Engineer: An aspartate stands out at this site, a negative charge on a strand among exposed aromatic side chains. The target is a DUF1499 domain-containing protein from Endozoicomonas montiporae.

Target sequence: MYFQSARSDKPFSHWLRLLSFTGLIFFTSHSIGQPSAKEQALLSCPDKPNCVSSLFTTGQHAINPLNLQGQSTVAIRTRLLNWLHKQPGATVVEEDKTVLKAEFRSRVFGFIDDLILIIEPDGRVDVSSASRTGYYDFGVNRKRVEALRASLHTTTDQ

Starting minibinder: MSREEELEKFKKFAEELEKNYPDFFDLLIEKSGEEELTEEEKEEFKKLFREFNKKNGYPPPDPEEYRDFWGYLNMIKEKRKKEKQ

The predicted pose of the binder on its target:
């Protein structure tokens, strides 16, 4: 209930309301630049060493977001889908303008990993890659994200 | 490499581990699935896998191959449990 503190039911507050309004605007704008609750849920990790997410900046789950500054959301989305369609075992299971979800199935035992990509207006792409089952992924999820990052910097050199 | 060829490779590697490193093989079987390895145990596992691949003319294992072999060991663990029942 993040806005209840803005209410006042006392009439003396006309000029105090202007001051409170200014202060509340600054206070509520402290959440600018953080992912929404929906995006945080999509990017979360269980406490297992088989998940990486750009939601984290330190620790076992931490991985950098992708940086495609200077490209439109449409261009970024197209490049991400093109890469996904080339990956063995990958299936795109959800795509909208800014969110892509894909499942990756391993070669031998069919382990399923979920890759989530969220395209931000500034060209940052938030990412998570997480295994559904097991405990150790032996770096598969991190390697996947880093392989995607590498392809976005070398696509023109094919 | 086909799935069948990868499984045959895994079988051969498991047989060599059991023959040459029986106590470590039993530890890996026991810990396969959901148990934690120490960093030293994990590095020894990876080292032995790299040596096996090199000796047999395979490229170094990628992370998916390590994970799939870990799944192979867990399959053995689960089969042993059922045979005891």
């Amino acid at each position: 209930m993040y806005f209840q503190s803005a209410r006042s039911d006392k009439p003396f507050s006309h000029w105090l309301r202007l001051l409170s309004f200014t202060g509340l605007i600054f206070f509520t704008s402290h959440s600018i630049g953080q992912p929404s609750a929906k995006e945080q849920a999509l990017l979360s990790c269980p406490d297992k060493p088989n998940c990486v997410s750009s939601l984290f900046t330190t620790g076992q789950h931490a991985i950098n977001p992708l940086n495609l500054q200077g490209q439109s959301t449409v261009a970024i989305r197209t490049r991400l889908l093109n890469w996904l369609h080339k990956q063995p075992g990958a299936t795109v299971v959800e795509e909208d303008k800014t969110v892509l979800k894909a499942e990756f199935r391993s070669r031998v035992f069919g382990f399923i990993d979920d890759l989530i990509l969220i395209i931000e207006p500034d060209g940052r792409v938030d990412v998570s890659s997480a295994s559904r089952t097991g405990y150790y992924d032996f770096g598969v999820n991190r390697k996947r994200v880093e392989a995607l990052r590498a392809s976005l910097h070398t696509t023109t050199d094919q | 490499m086909s799935r069948e060829e990868e499984l045959e490779k895994f079988k051969k590697f498991a047989e060599e581990l059991e023959k040459n490193y029986p106590d470590f093989f039993d530890l890996l079987i026991e810990k396969s699935g959901e148990e934690e390895l120490t960093e030293e145990e994990k590095e020894e596992f990876k080292k032995l896998f790299r040596e096996f691949n090199k000796k047999n003319g395979y490229p170094p294992p990628d992370p998916e191959e390590y994970r799939d072999f870990w799944g192979y060991l867990n399959m053995i663990k689960e089969k042993r449990k059922k045979e005891k029942q």

Analyst: That is the target's Asp113. Below, Lys48 and residues numbered above 100 are the target's, and the rest are the binder's. Every structure and every gain, loss or tie here is computed, not measured.

Engineer: The first round changes Arg67 to Trp, in the binder's fourth helix. What happens?

Analyst: The arginine forms a salt bridge with Asp113, hydrogen-bonds to Ser131 and lies against Phe111, Asp137 and Val140. Replacing it is predicted to weaken binding greatly, leaving no reliable placement. A bulky, neutral ring probably cannot supply that charge pairing.

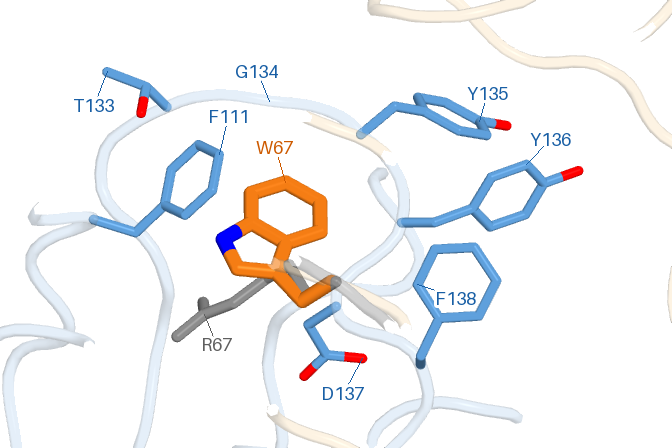
Arg67 to Trp near Phe111 and Asp137, with the old side chain gray, the new one orange and target residues blue. These views use one predicted model apiece and draw its polar contacts as dashes; the discussion ignores those that don't recur across predictions.

Engineer: What about Gly33 to Arg, Glu34 to Tyr and Trp70 to Phe?

Analyst: In a binder loop, Gly33 grazes Tyr135 and Glu34 pairs with Lys48, while Trp70, in the fourth helix, rests on Tyr136 and Phe138. The combination is far inferior by the score. Its pose is uncertain, and no single substitution can be blamed.

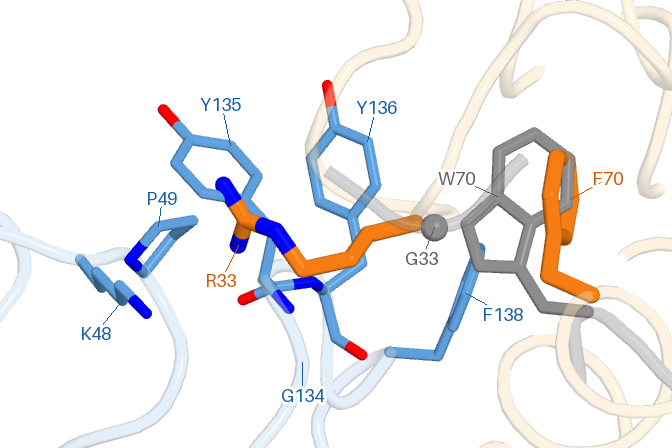
Trp70 to Phe and Gly33 to Arg, with Tyr135, Tyr136 and Phe138.

Engineer: And Glu34 to Leu, Glu35 to Ile and Glu65 to Asn?

Analyst: Glu34 has its Lys48 bridge, Glu35 brushes Tyr135 and Tyr136, and Glu65 skims Arg107. Predicted binding is essentially unchanged, so the working design stays. Leu34 only grazes Tyr135, Ile35 makes no lasting contact and Asn65 still skims Arg107. The Lys48 bridge looks dispensable.

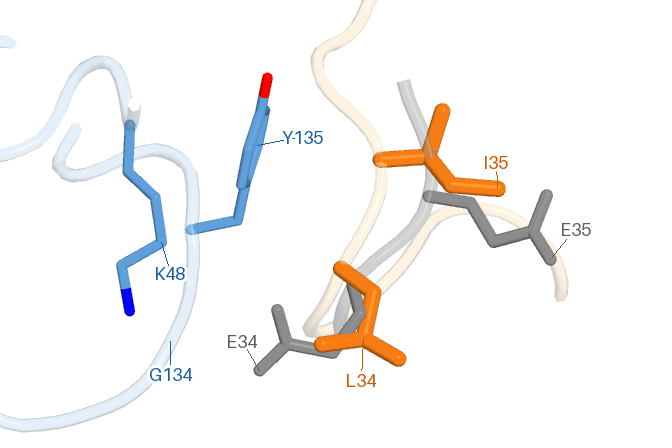
Glu34 to Leu and Glu35 to Ile, with Lys48 and Tyr135.

Engineer: How does Phe10 to Trp fare, in the first helix?

Analyst: Phe10 leans on Val108. The substitution is predicted to weaken binding. Tryptophan reaches Phe109 as well, but the binder's Leu7 loses that contact, so the larger ring may simply displace a neighbor.

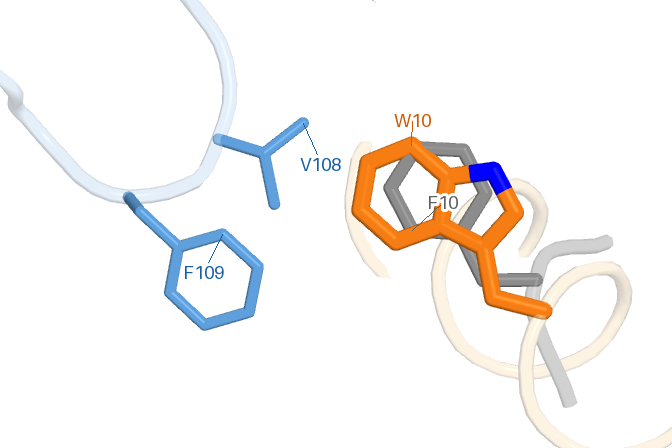
Phe10 to Trp beside Val108 and Phe109.

Engineer: Next come Glu6 to Phe, Pro61 to Phe and Tyr66 to Gln.

Analyst: Glu6 pairs with Arg107 and touches Val108, Pro61 has no stable target contact, and Tyr66 sits against Phe138. Together the substitutions are predicted to weaken binding sharply, with no trustworthy pose. Losing a charge pair or an aromatic contact could each contribute.

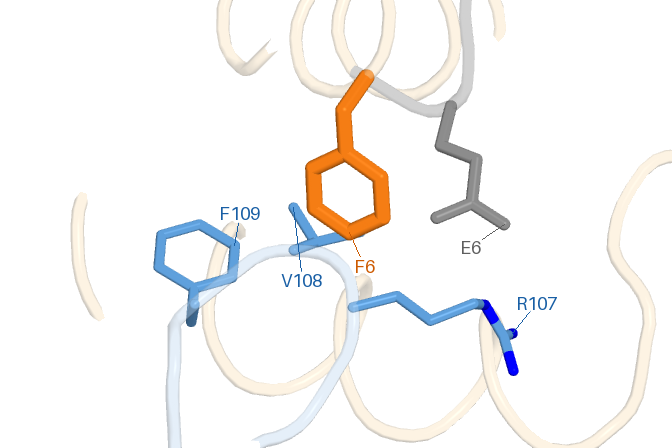
Glu6 to Phe near Arg107 and Val108.

Engineer: What does Glu64 to Tyr do, in the fourth helix?

Analyst: Glu64 touches Ser106 and holds Arg107 through a salt bridge and a backbone hydrogen bond. The variant is inferior by the score. Tyrosine lies against Val140 and Lys143 instead, while Asp62 loses its Arg107 bridge and Trp70 leaves Tyr136. Neutral packing apparently fails to repay the lost charge pairs.

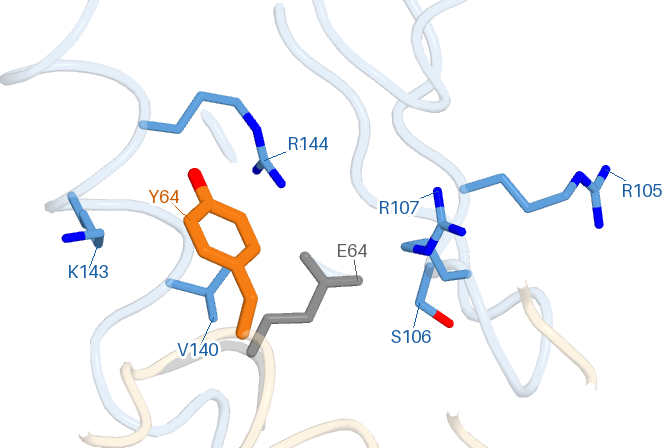
Glu64 to Tyr, with Arg107, Val140 and Lys143.

Engineer: And Tyr66 to Lys, further along that helix?

Analyst: Tyr66 meets the ring of Phe138. With lysine, binding is predicted to weaken greatly and no dependable pose emerges. A flexible, charged chain likely covers that greasy surface poorly, which also fits the round containing glutamine here.

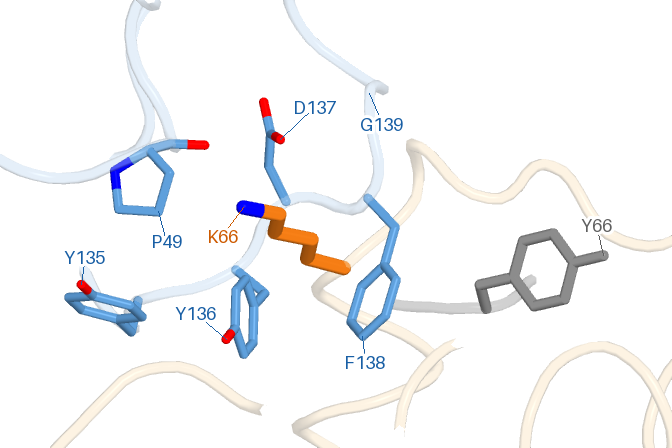
Tyr66 to Lys near Tyr136 and Phe138.

Engineer: Suppose Glu35 to Lys, Phe45 to His and Arg67 to Trp come together?

Analyst: Glu35 is peripheral, Phe45 in the third helix contacts Phe138, and Arg67 pairs with Asp113. This set is far inferior by the score and has no credible placement. Trp67 alone does similar damage, so we learn little about the others.

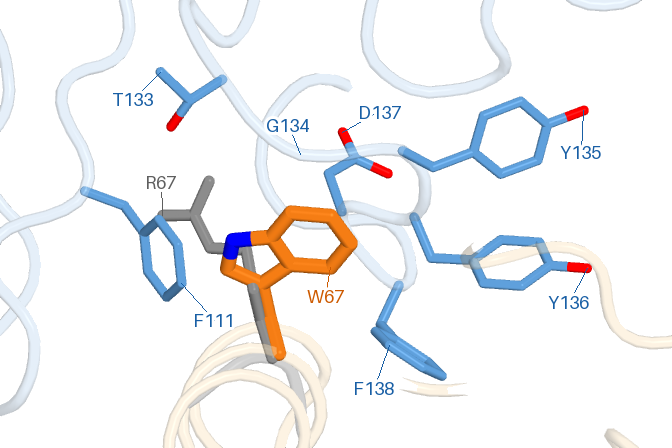
Arg67 to Trp, with Phe111, Asp137 and Phe138.

Engineer: What about Arg3 to Phe, in the first helix?

Analyst: Arg3 rests against Val108. Phenylalanine is predicted to weaken binding. It keeps that contact, while Phe10 gains Phe109 and Glu36 gains Tyr136, so the contacts do not explain the loss.

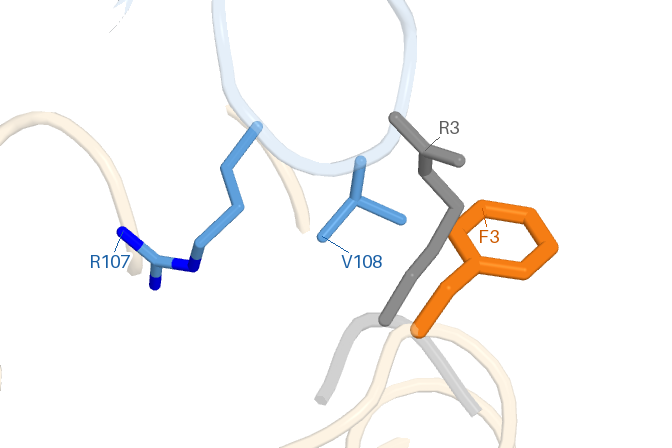
Arg3 to Phe beside Arg107 and Val108.

Engineer: Now take Lys31 to Met, Lys42 to Ile and Asp68 to Asn.

Analyst: Lys31 has no regular partner on the target, and Lys42 lies along Tyr136. Asp68, in the fourth helix, hydrogen-bonds to Ser106 and the backbone of Val108 and Phe109. By the score, the trio is far inferior, and its pose is unresolved. Neutral asparagine may suit that loop less well, but it is not isolated.

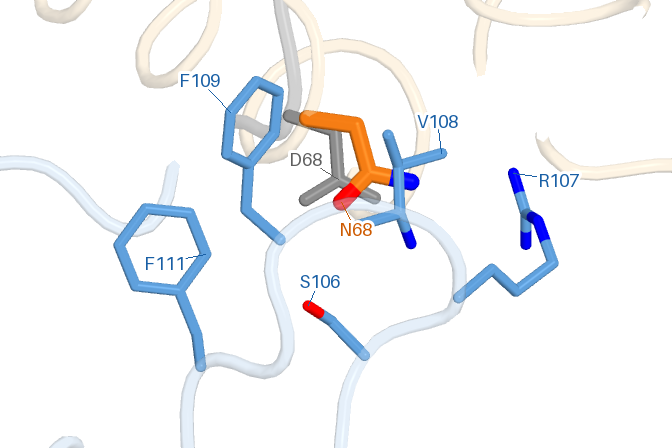
Asp68 to Asn, with Ser106, Val108 and Phe109.

Engineer: And Asp62 to Glu, just before the fourth helix?

Analyst: Asp62 forms a salt bridge with Arg107. The substitution is predicted to strengthen binding and enters the working design. Glu62 pairs with Lys143 instead, Glu64 shifts toward Val140 and Lys143, and Glu34 gains a hydrogen bond to the Gly134 backbone. The extra methylene probably brings the charge within reach of the target's helix.

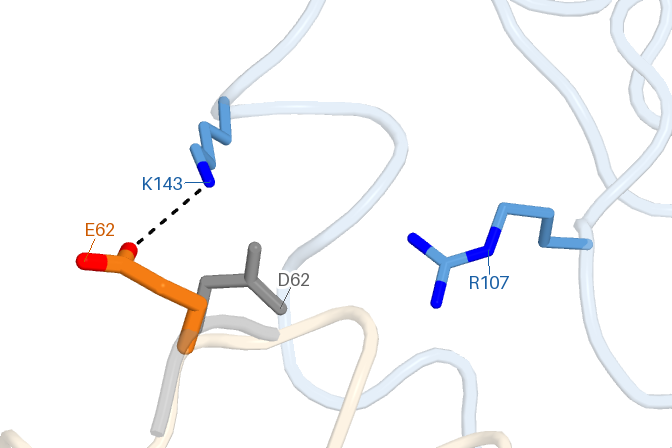
Asp62 to Glu, with Arg107 and Lys143.

Engineer: From there, how does Pro63 to Tyr do?

Analyst: Pro63 nestles against Gly139, Val140 and Lys143 at the start of the fourth helix. Tyrosine is far inferior by the score. Of those partners it keeps only Lys143, and despite gains around Tyr136 and Phe138, Gly33 and Glu34 lose their polar contacts. The large ring seems to shift the binder.

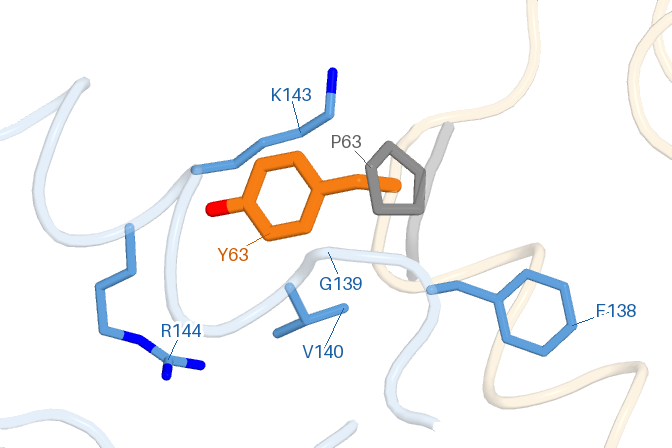
Pro63 to Tyr near Gly139, Val140 and Lys143.

Engineer: What of Gly33 to Met?

Analyst: Gly33 now makes a backbone-to-backbone hydrogen bond with Tyr135. Methionine is level by the score and is not kept. It preserves that bond and touches Phe111 and Gly134, but Glu34 loses Lys48 and Gly134, so the effects may cancel.

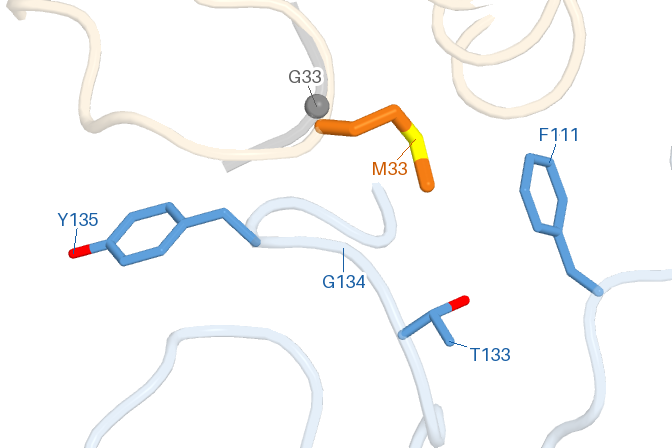
Gly33 to Met, with Phe111, Gly134 and Tyr135.

Engineer: Then Glu36 to Arg, Phe45 to Leu and Asp68 to Glu?

Analyst: The loop residue Glu36 hydrogen-bonds to Tyr135, Phe45 contacts Phe138, and Asp68 now touches only Val108. The set is superior by the score, and all three are carried forward. Arg36 keeps the hydrogen bond and adds Tyr136, Leu45 still covers Phe138, and Gly33 loses its backbone bond. Glu68 hydrogen-bonds to Ser106 and the backbone of Arg107, Val108 and Phe109. A longer acid plausibly reaches that loop better, though the credit cannot be divided.

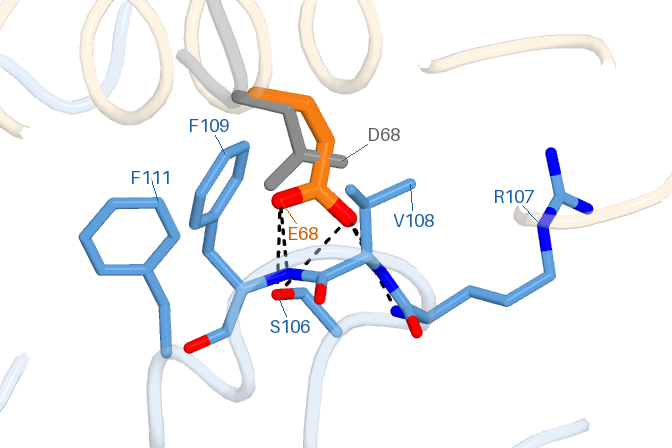
Asp68 to Glu beside Ser106, Arg107, Val108 and Phe109.

Engineer: What happens with Arg67 to Glu?

Analyst: Arg67 still engages Asp113 and Ser131, despite the like charge of Arg144 nearby. Reversing its charge is predicted to weaken binding severely, with no convincing pose. Glutamate would face Asp113 and Asp137, so repulsion is a likely cause.

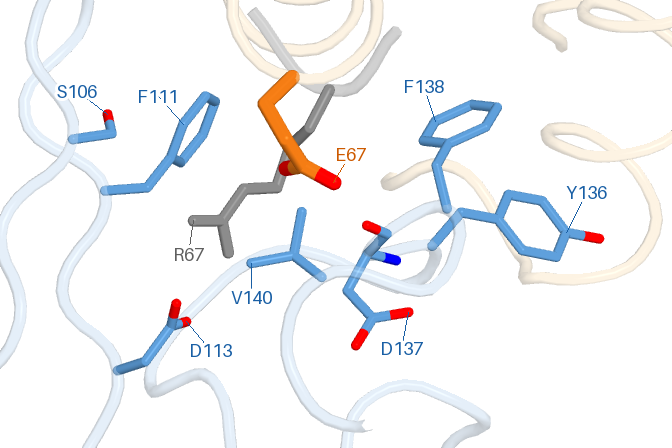
Arg67 to Glu near Phe111, Asp113 and Asp137.

Engineer: And Glu64 to Pro, Arg67 to Lys and Glu68 to Leu?

Analyst: Glu64 pairs with Lys143, Arg67 with Asp113, and Glu68 holds the Ser106 loop. The result is far inferior by the score, its placement uncertain. Proline and leucine remove carboxylates, and lysine offers fewer hydrogen bonds than arginine, but their shares are unknown.

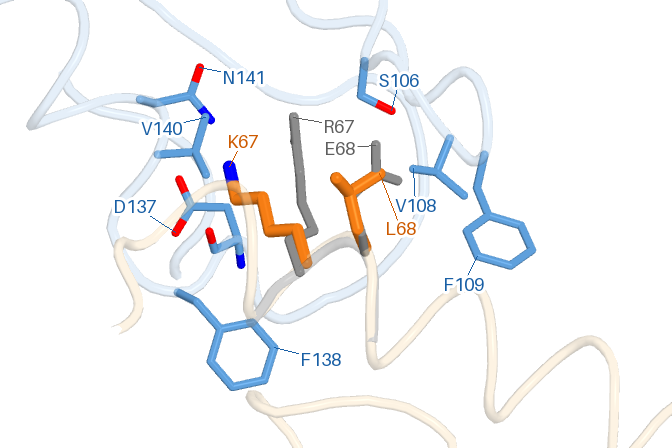
Arg67 to Lys and Glu68 to Leu, with Ser106, Phe109 and Asp137.

Engineer: How about Glu6 to Arg?

Analyst: Glu6 bridges to Arg107 and touches Val108. Here the prediction is weaker binding. Arg6 keeps Val108 but puts a positive charge beside Arg107, probably repelling it. Glu68 gains Phe111, while Glu64 loses Val140 and Lys143.

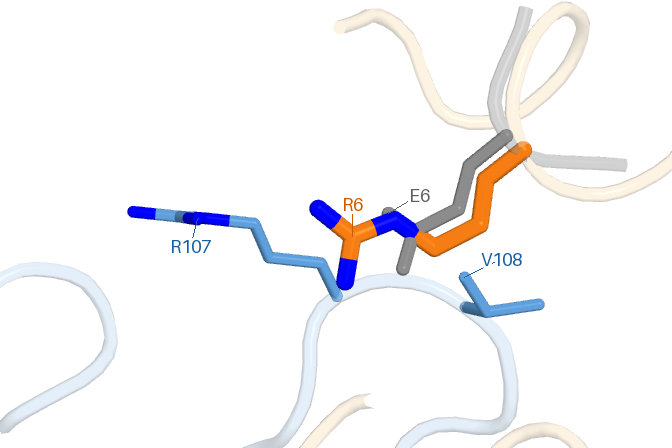
Glu6 to Arg beside Arg107 and Val108.

Engineer: Which design comes out best?

Analyst: The one carrying Glu36 to Arg, Phe45 to Leu, Asp62 to Glu and Asp68 to Glu. It is far superior to the start by the score, with a confidently modelled interface.

Final sequence: MSREEELEKFKKFAEELEKNYPDFFDLLIEKSGEERLTEEEKEELKKLFREFNKKNGYPPPEPEEYREFWGYLNMIKEKRKKEKQ

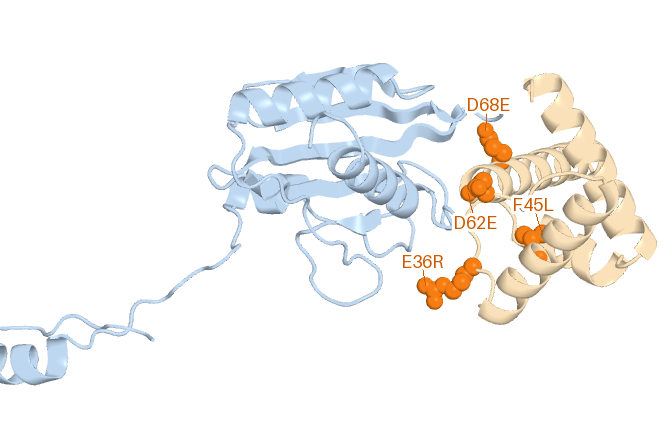
The final complex, target pale blue and binder pale orange, with side chains that differ from the start as orange spheres.

Engineer: So what does this target want from a binder?

Analyst: The predictions favor an interface built around the fourth helix. Arg67 meets Asp113 and Ser131, aromatic Tyr66 covers Phe138, and compact Pro63 fits against Gly139 and Val140. Acidic side chains surround that center: Glu62 and Glu64 toward Lys143, Glu6 toward Arg107, and Glu68 toward the backbone of the Ser106 loop, though position 68 is never varied alone. Hydrophobic Leu7, Leu37, Leu45 and Trp70 supply packing on Val108, Phe109, Tyr136 and Phe138, while positions 33 to 35 tolerate some change.

The predictions argue against tryptophan or an acid at 67, lysine at 66, a positive charge at 6, and new or larger aromatic rings at 3, 10, 63 and 64.